Client: The target is a glutathione peroxidase from fabids.

Target sequence: MTTKDPKSVYDFVVKDAKGDDVDLSFYKGKVLLIVNVASQCGLTNSNYTELNQLYDKYKDQGLEILAFPCNQFGKQEPESNDKIVDFVCSRFKSEFPIFDKIEVNGDNSAPLYKFLKLGKWGIFGDDIQWNFSKFVVDKNGQVVGRYYPTTSPLSLERDIHQLLGIS

Starting minibinder: MSIEEIKEEAIELFRQAEEMLEEAGKEDKKEFAKEIVQAVKETENERQLRRALILARGMMRQMEEEQQ

Co-folded model of the target and the binder:
Amino acid sequence: MTTKDPKSVYDFVVKDAKGDDVDLSFYKGKVLLIVNVASQCGLTNSNYTELNQLYDKYKDQGLEILAFPCNQFGKQEPESNDKIVDFVCSRFKSEFPIFDKIEVNGDNSAPLYKFLKLGKWGIFGDDIQWNFSKFVVDKNGQVVGRYYPTTSPLSLERDIHQLLGIS
Amino acid sequence: MSIEEIKEEAIELFRQAEEMLEEAGKEDKKEFAKEIVQAVKETENERQLRRALILARGMMRQMEEEQQ
Repeated sequence: MTTKDPKSVYDFVVKDAKGDDVDLSFYKGKVLLIVNVASQCGLTNSNYTELNQLYDKYKDQGLEILAFPCNQFGKQEPESNDKIVDFVCSRFKSEFPIFDKIEVNGDNSAPLYKFLKLGKWGIFGDDIQWNFSKFVVDKNGQVVGRYYPTTSPLSLERDIHQLLGIS
Repeated sequence: MSIEEIKEEAIELFRQAEEMLEEAGKEDKKEFAKEIVQAVKETENERQLRRALILARGMMRQMEEEQQ
């Protein structure tokens, strides 16, 4: 659950794929790329491929990728958490965490996603548009970027590199 | 805008995006646009349609910026 007046992503607890609590304060000091994912989307292959490339390059320099399965867009993530994790690990060899399947829009949306959307409202409005929408969170737990599904993960590399503070 | 006007505009923009993406050789994004057109045709939910329209406009803006 979350606090009543959250100030950063670190105020949230989410569920991992096994249903166990993960306090996001665990990720303090890292740059986070938070993505709602689906296994059966036209963007699935390219996004997982590029997310892996980005993670492989920057995971040891402070990047973490938090992937949240969501079935709200075209019903393109219908399987259970176990099958989703098996698919992603088998097909793409991904090493970043895959969390519990959630809702990202509507009354039952995950509290984390309600917070993320408030951090970058603008032309996006209050709804996540589709699978593979992306948020970038700085080392202080603040949302600093929000991107359409069609923004490829590698196109974010320069912003992530800058946020990581590496030369 | 009425629900039908939102639907028609979203479909038109995604179809324009499909043509541009095909010409640019961006096959995954073209297939993505086709998937959304089908989803838009199958819903009368205004919130879903407005969300699709925002995405369509964002995609068009994104492609225009990439051509600079």

Consultant: Every structure and outcome here is computed, so whatever I say about binding is a prediction rather than a measurement.

Client: What does L55Y do to the binder?

Consultant: It is predicted to be very harmful. L55, on helix 3, rests against the target's Q129, Y148 and P149, whereas the mutant has no reliable placement on the target. Tyrosine's larger ring and polar hydroxyl probably fit poorly in a space that suits leucine.

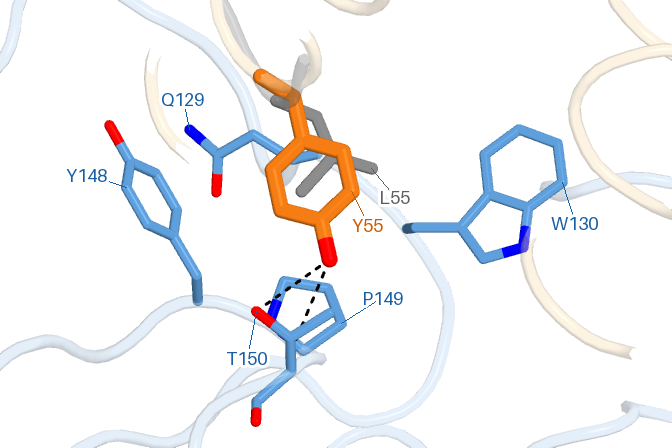
L55Y near target Q129, Y148 and P149, with the old side chain gray, the new one orange and target residues blue. Only one of the repeated predictions is pictured each time, with dashes for its possible hydrogen bonds; only those that persist from model to model count as bonds in the text.

Client: How about F32H?

Consultant: This mutant ranks far lower than the start. From helix 2, F32 touches the target's C41, L43, W130, P149 and T150. With histidine, the binding arrangement becomes uncertain, suggesting that a smaller, more polar ring cannot cover this largely hydrophobic patch.

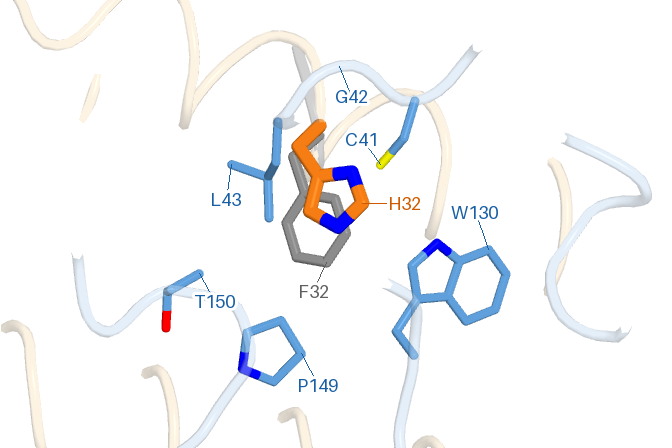
F32H, overlaid on the earlier pose, with target C41, L43 and W130.

Client: And A39F?

Consultant: It is predicted to be helpful, and the mutant becomes the running best. A39 on helix 2 already touches target W130, and phenylalanine keeps that contact, probably offering the tryptophan more nonpolar surface. Elsewhere, binder R51 gains contact with target N105, while binder F32 loses target P149.

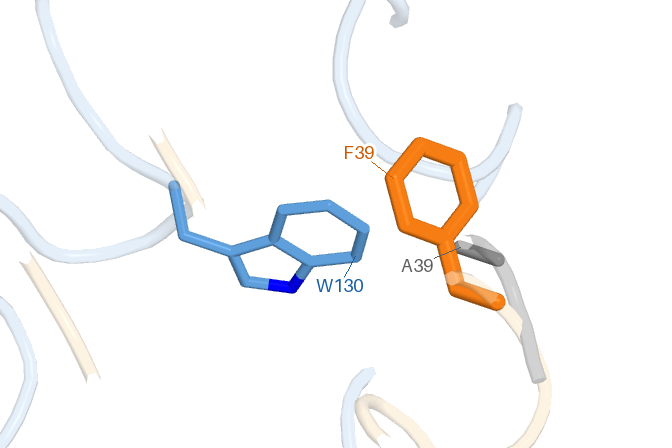
A39F beside target W130.

Client: What happens with D28F?

Consultant: The mutant ranks far below the running best. D28 on helix 2 lies against target S46 and hydrogen-bonds to it. Phenylalanine's side chain cannot make that bond, and no convincing complex emerges. A bulky hydrophobic ring seems ill suited to this polar spot.

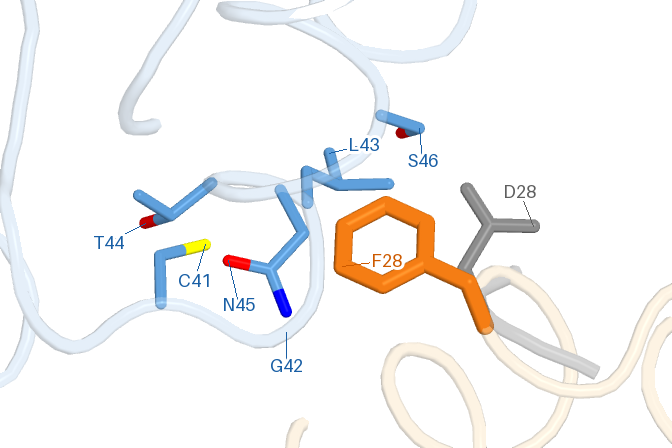
D28F, overlaid on the earlier pose, with target G42, N45 and S46.

Client: What about F14A, K29T and R61K together?

Consultant: They are predicted to be very harmful. Binder K29 on helix 2 hydrogen-bonds to the backbone of target T150, and binder R61 on helix 3 to target Y148. Shorter replacements may not reach. F14 on helix 1 has no lasting target contact but may support the fold. The mutant cannot be placed reliably, and no single edit can be blamed.

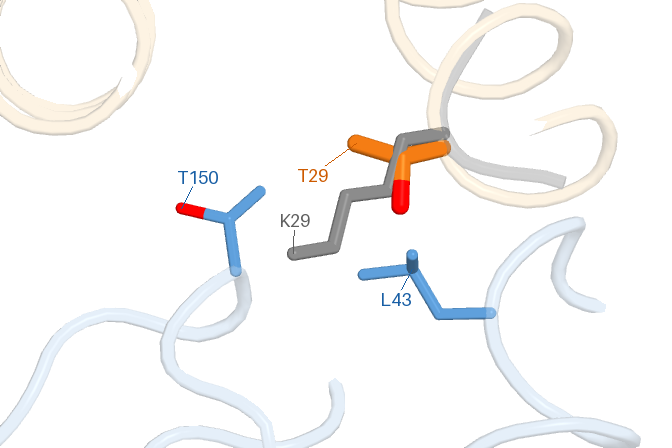
K29T, overlaid on the earlier pose, with target L43 and T150.

Client: And K29S, I54M and G58L?

Consultant: This combination ranks far lower too. In the running best, K29 bonds to target T150, while on helix 3, I54 meets target F124 and Q129 and G58 just grazes target Y148. The mutant's position is uncertain. Serine may be too short, methionine too flexible or leucine too bulky, but their effects cannot be separated.

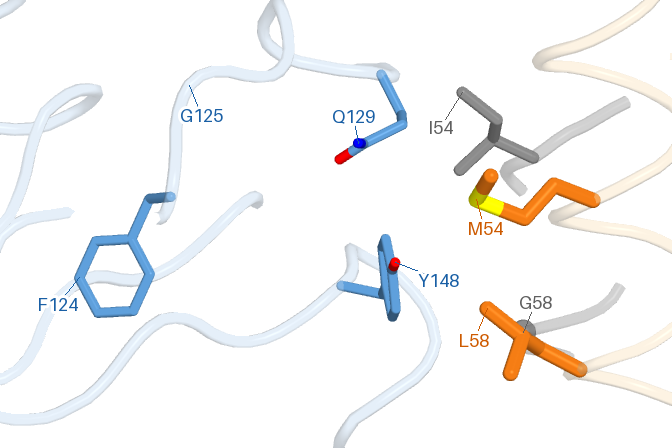
I54M and G58L with target F124, Q129 and Y148.

Client: How does D28E fare?

Consultant: It ranks higher and joins A39F in the running best. Glutamate keeps aspartate's contact and hydrogen bond with target S46, adds a bond to that residue's backbone, and touches target G42. The extra methylene apparently gives the same charge a more useful reach.

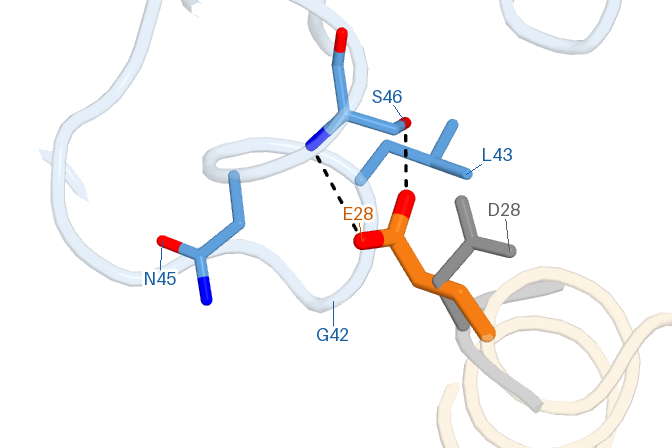
D28E with target G42 and S46.

Client: What comes of I36Q, M60L and Q62E?

Consultant: The set is predicted to be very harmful. On helix 2, Q36 still touches target W130, but puts a polar amide where isoleucine offers hydrocarbon. On helix 3, position 60 stays off the interface, and E62 keeps glutamine's hydrogen bonds to target T150 and T151 while settling against Y148 and T151. Binder E35 loses its bond to target Q76, and binder R51 its contact with target N105. I suspect I36Q, though this mutant does not isolate it.

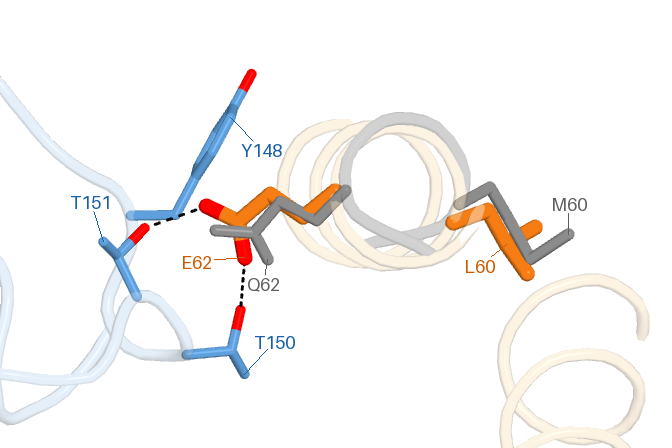
Q62E and M60L, with target Y148, T150 and T151.

Client: What about Q48E?

Consultant: It ranks far lower. Neither glutamine nor glutamate at this helix 3 position holds a stable contact with the target, so the contacts do not explain the result.

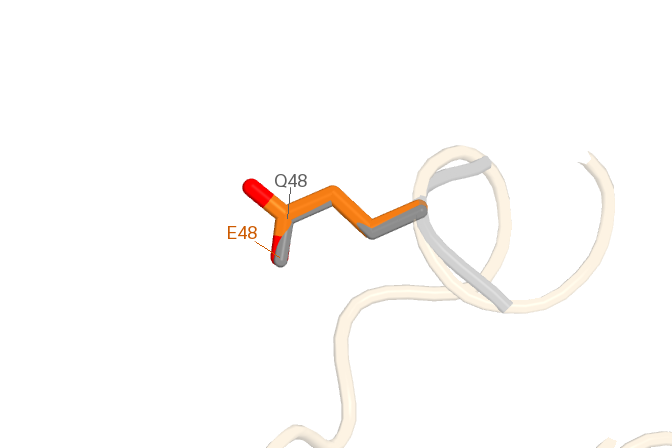
Q48E, with no target residue close enough to draw.

Client: And A52L with M60L and Q62E?

Consultant: Together they are predicted to be helpful, and all three enter the running best. On helix 3, L52 reaches target W130, where alanine makes no lasting contact. Position 60 remains off the interface, and binder E62 touches and bonds to target T151 but lacks glutamine's bond to T150. Extra hydrophobic cover for the tryptophan is a plausible reason, although A52L is not tested alone.

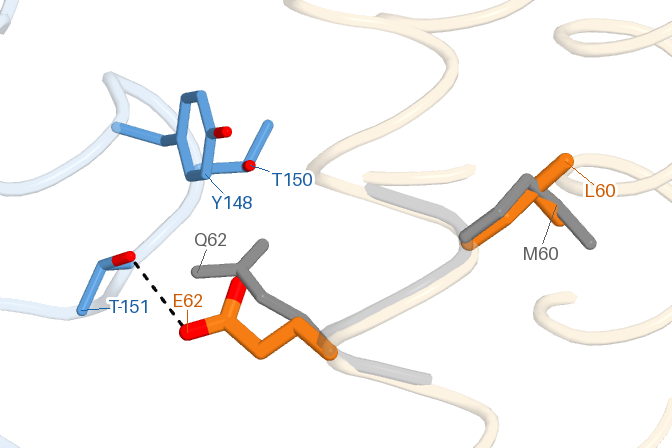
Q62E and M60L, shown with target Y148, T150 and T151.

Client: What does L52H do?

Consultant: This mutant ranks lower, so leucine stays. Histidine still touches target W130, but its polar ring probably matches that surface less well. Binder I54 also loses target F124, while binder E62 gains target Y148.

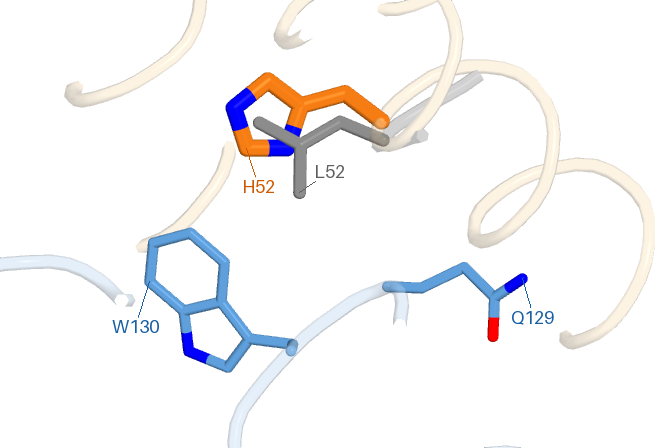
L52H with target Q129 and W130.

Client: And I36Q by itself?

Consultant: It is predicted to be very harmful. Both side chains touch target W130, so the contact's nonpolar character seems to matter. Binder L55 shifts from target Y148 to W130, and binder E62 gains a bond to target T150, without making up the loss. This supports suspecting I36Q in the earlier combination.

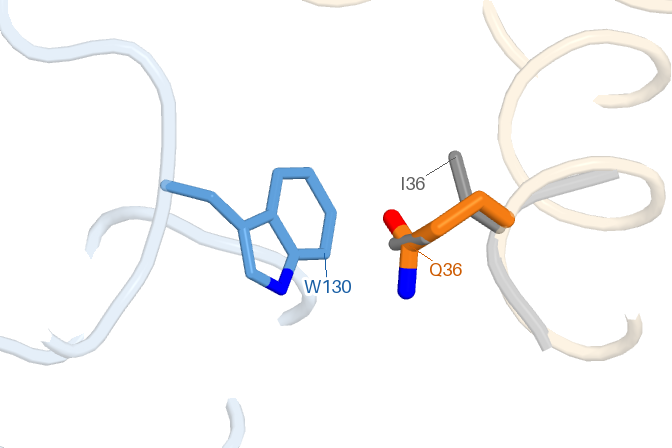
I36Q beside target W130.

Client: How about E62R?

Consultant: It ranks lower, and glutamate is kept. Arginine likewise touches and hydrogen-bonds to target T151. Binder Q48 gains contacts with target F73, Q129 and W130, while binder I54 loses target F124. These shifts give no clear explanation, and added contacts evidently need not mean a higher rank.

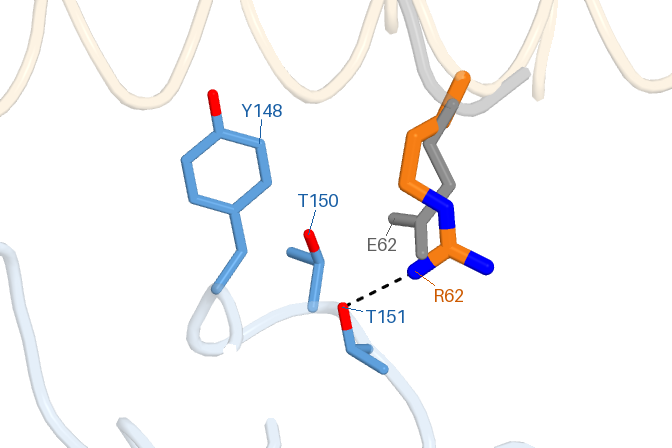
E62R with target Y148, T150 and T151.

Client: What happens with K29R, F32H and R51K?

Consultant: The mutant ranks far lower. In the running best, K29 bonds to target T150, F32 covers the hydrophobic patch, and R51 on helix 3 meets target N105 and Q129 and forms a salt bridge with D127. The mutant yields no dependable complex. F32H, very harmful alone in the earlier prediction, may be enough to explain this, leaving the other two edits unjudged.

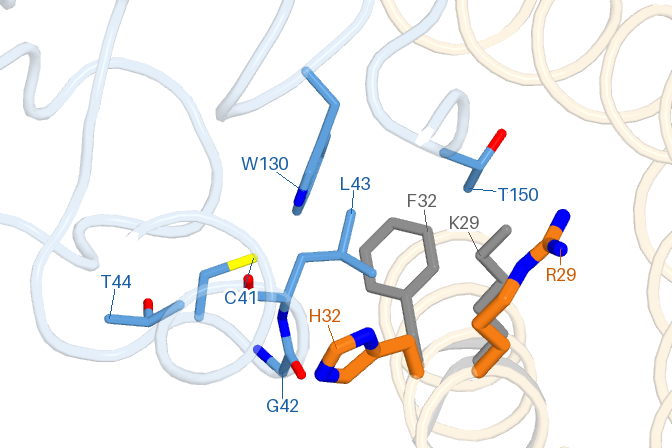
F32H and K29R, overlaid on the earlier pose, with target L43, W130 and T150.

Client: And E46P?

Consultant: That edit is predicted to be harmful. Neither residue has a persistent target contact, yet binder R47 loses its salt bridge to target D127, and binder I54 loses target F124. Proline restricts the backbone and may shift helix 3.

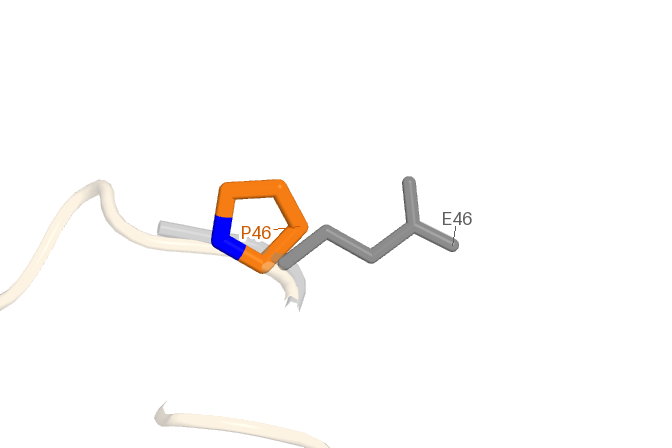
E46P, with no target residue near enough to show.

Client: What about L21A, V37I and G58A?

Consultant: This mutant ranks higher and becomes the running best. A58 rests against target Y148, which glycine only brushes, and alanine also generally favors helices. Positions 21 on helix 1 and 37 on helix 2 stay off the interface. Binder F39 gains target Q76, binder E62 bonds to target T150, binder L55 trades target Y148 for W130, and binder I54 loses target F124. The credit belongs to the three edits jointly.

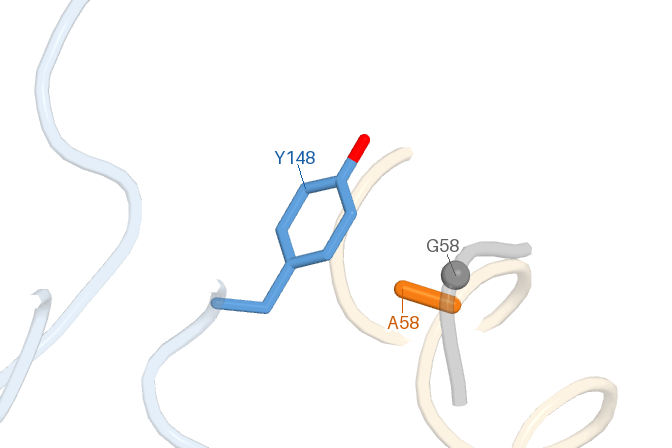
G58A beside target Y148.

Client: And F39M, Q48L and A58Y?

Consultant: They are predicted to be very harmful, so none is kept. M39 retains phenylalanine's contacts with target G74 and W130 but loses Q76. L48 lies against target W130, which glutamine only skims, and Y58 keeps target Y148 while adding a bond to T151. Binder I54 loses target Q129, and binder L55 moves from target W130 back to Y148. Losing the ring at 39 or crowding at 58 could be responsible, but neither is isolated.

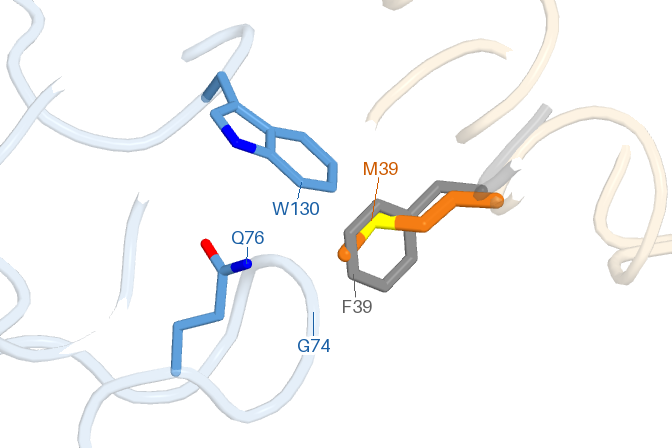
F39M with target G74, Q76 and W130.

Client: Which design is best overall?

Consultant: The one carrying L21A, D28E, V37I, A39F, A52L, G58A, M60L and Q62E. It ranks far higher than the start, and its interface is predicted with confidence.

Final sequence: MSIEEIKEEAIELFRQAEEMAEEAGKEEKKEFAKEIIQFVKETENERQLRRLLILARAMLREMEEEQQ

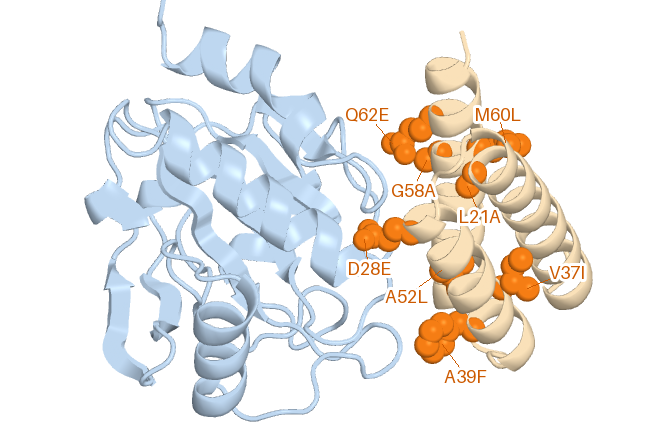
The final complex, with the target pale blue, the binder pale orange and side chains that differ from the start as orange spheres.

Client: So what does this target want from a binder?

Consultant: The predictions favor a hydrophobic cluster around target W130, built from the binder's aromatic F32 and F39 and aliphatic I36, L52 and L55. F32 also covers target C41 and L43. Nearby, the binder's I54 and small A58 meet target Y148, and its M59 meets target T150.

Around that cluster, they favor polar side chains long enough to reach their partners. Binder E28 bonds to target S46, K29 to the backbone of target T150, E35 to target G42 and Q76, and E62 to target T150 and T151. Binder R51 supplies a positive charge for target D127.

They disfavor histidine at binder positions 32 and 52, glutamine at 36, and bulky rings at 28 and 55. Arginine at 62 also ranks lower, as do proline at 46 and glutamate at 48, even though those last two make no lasting contact with the target.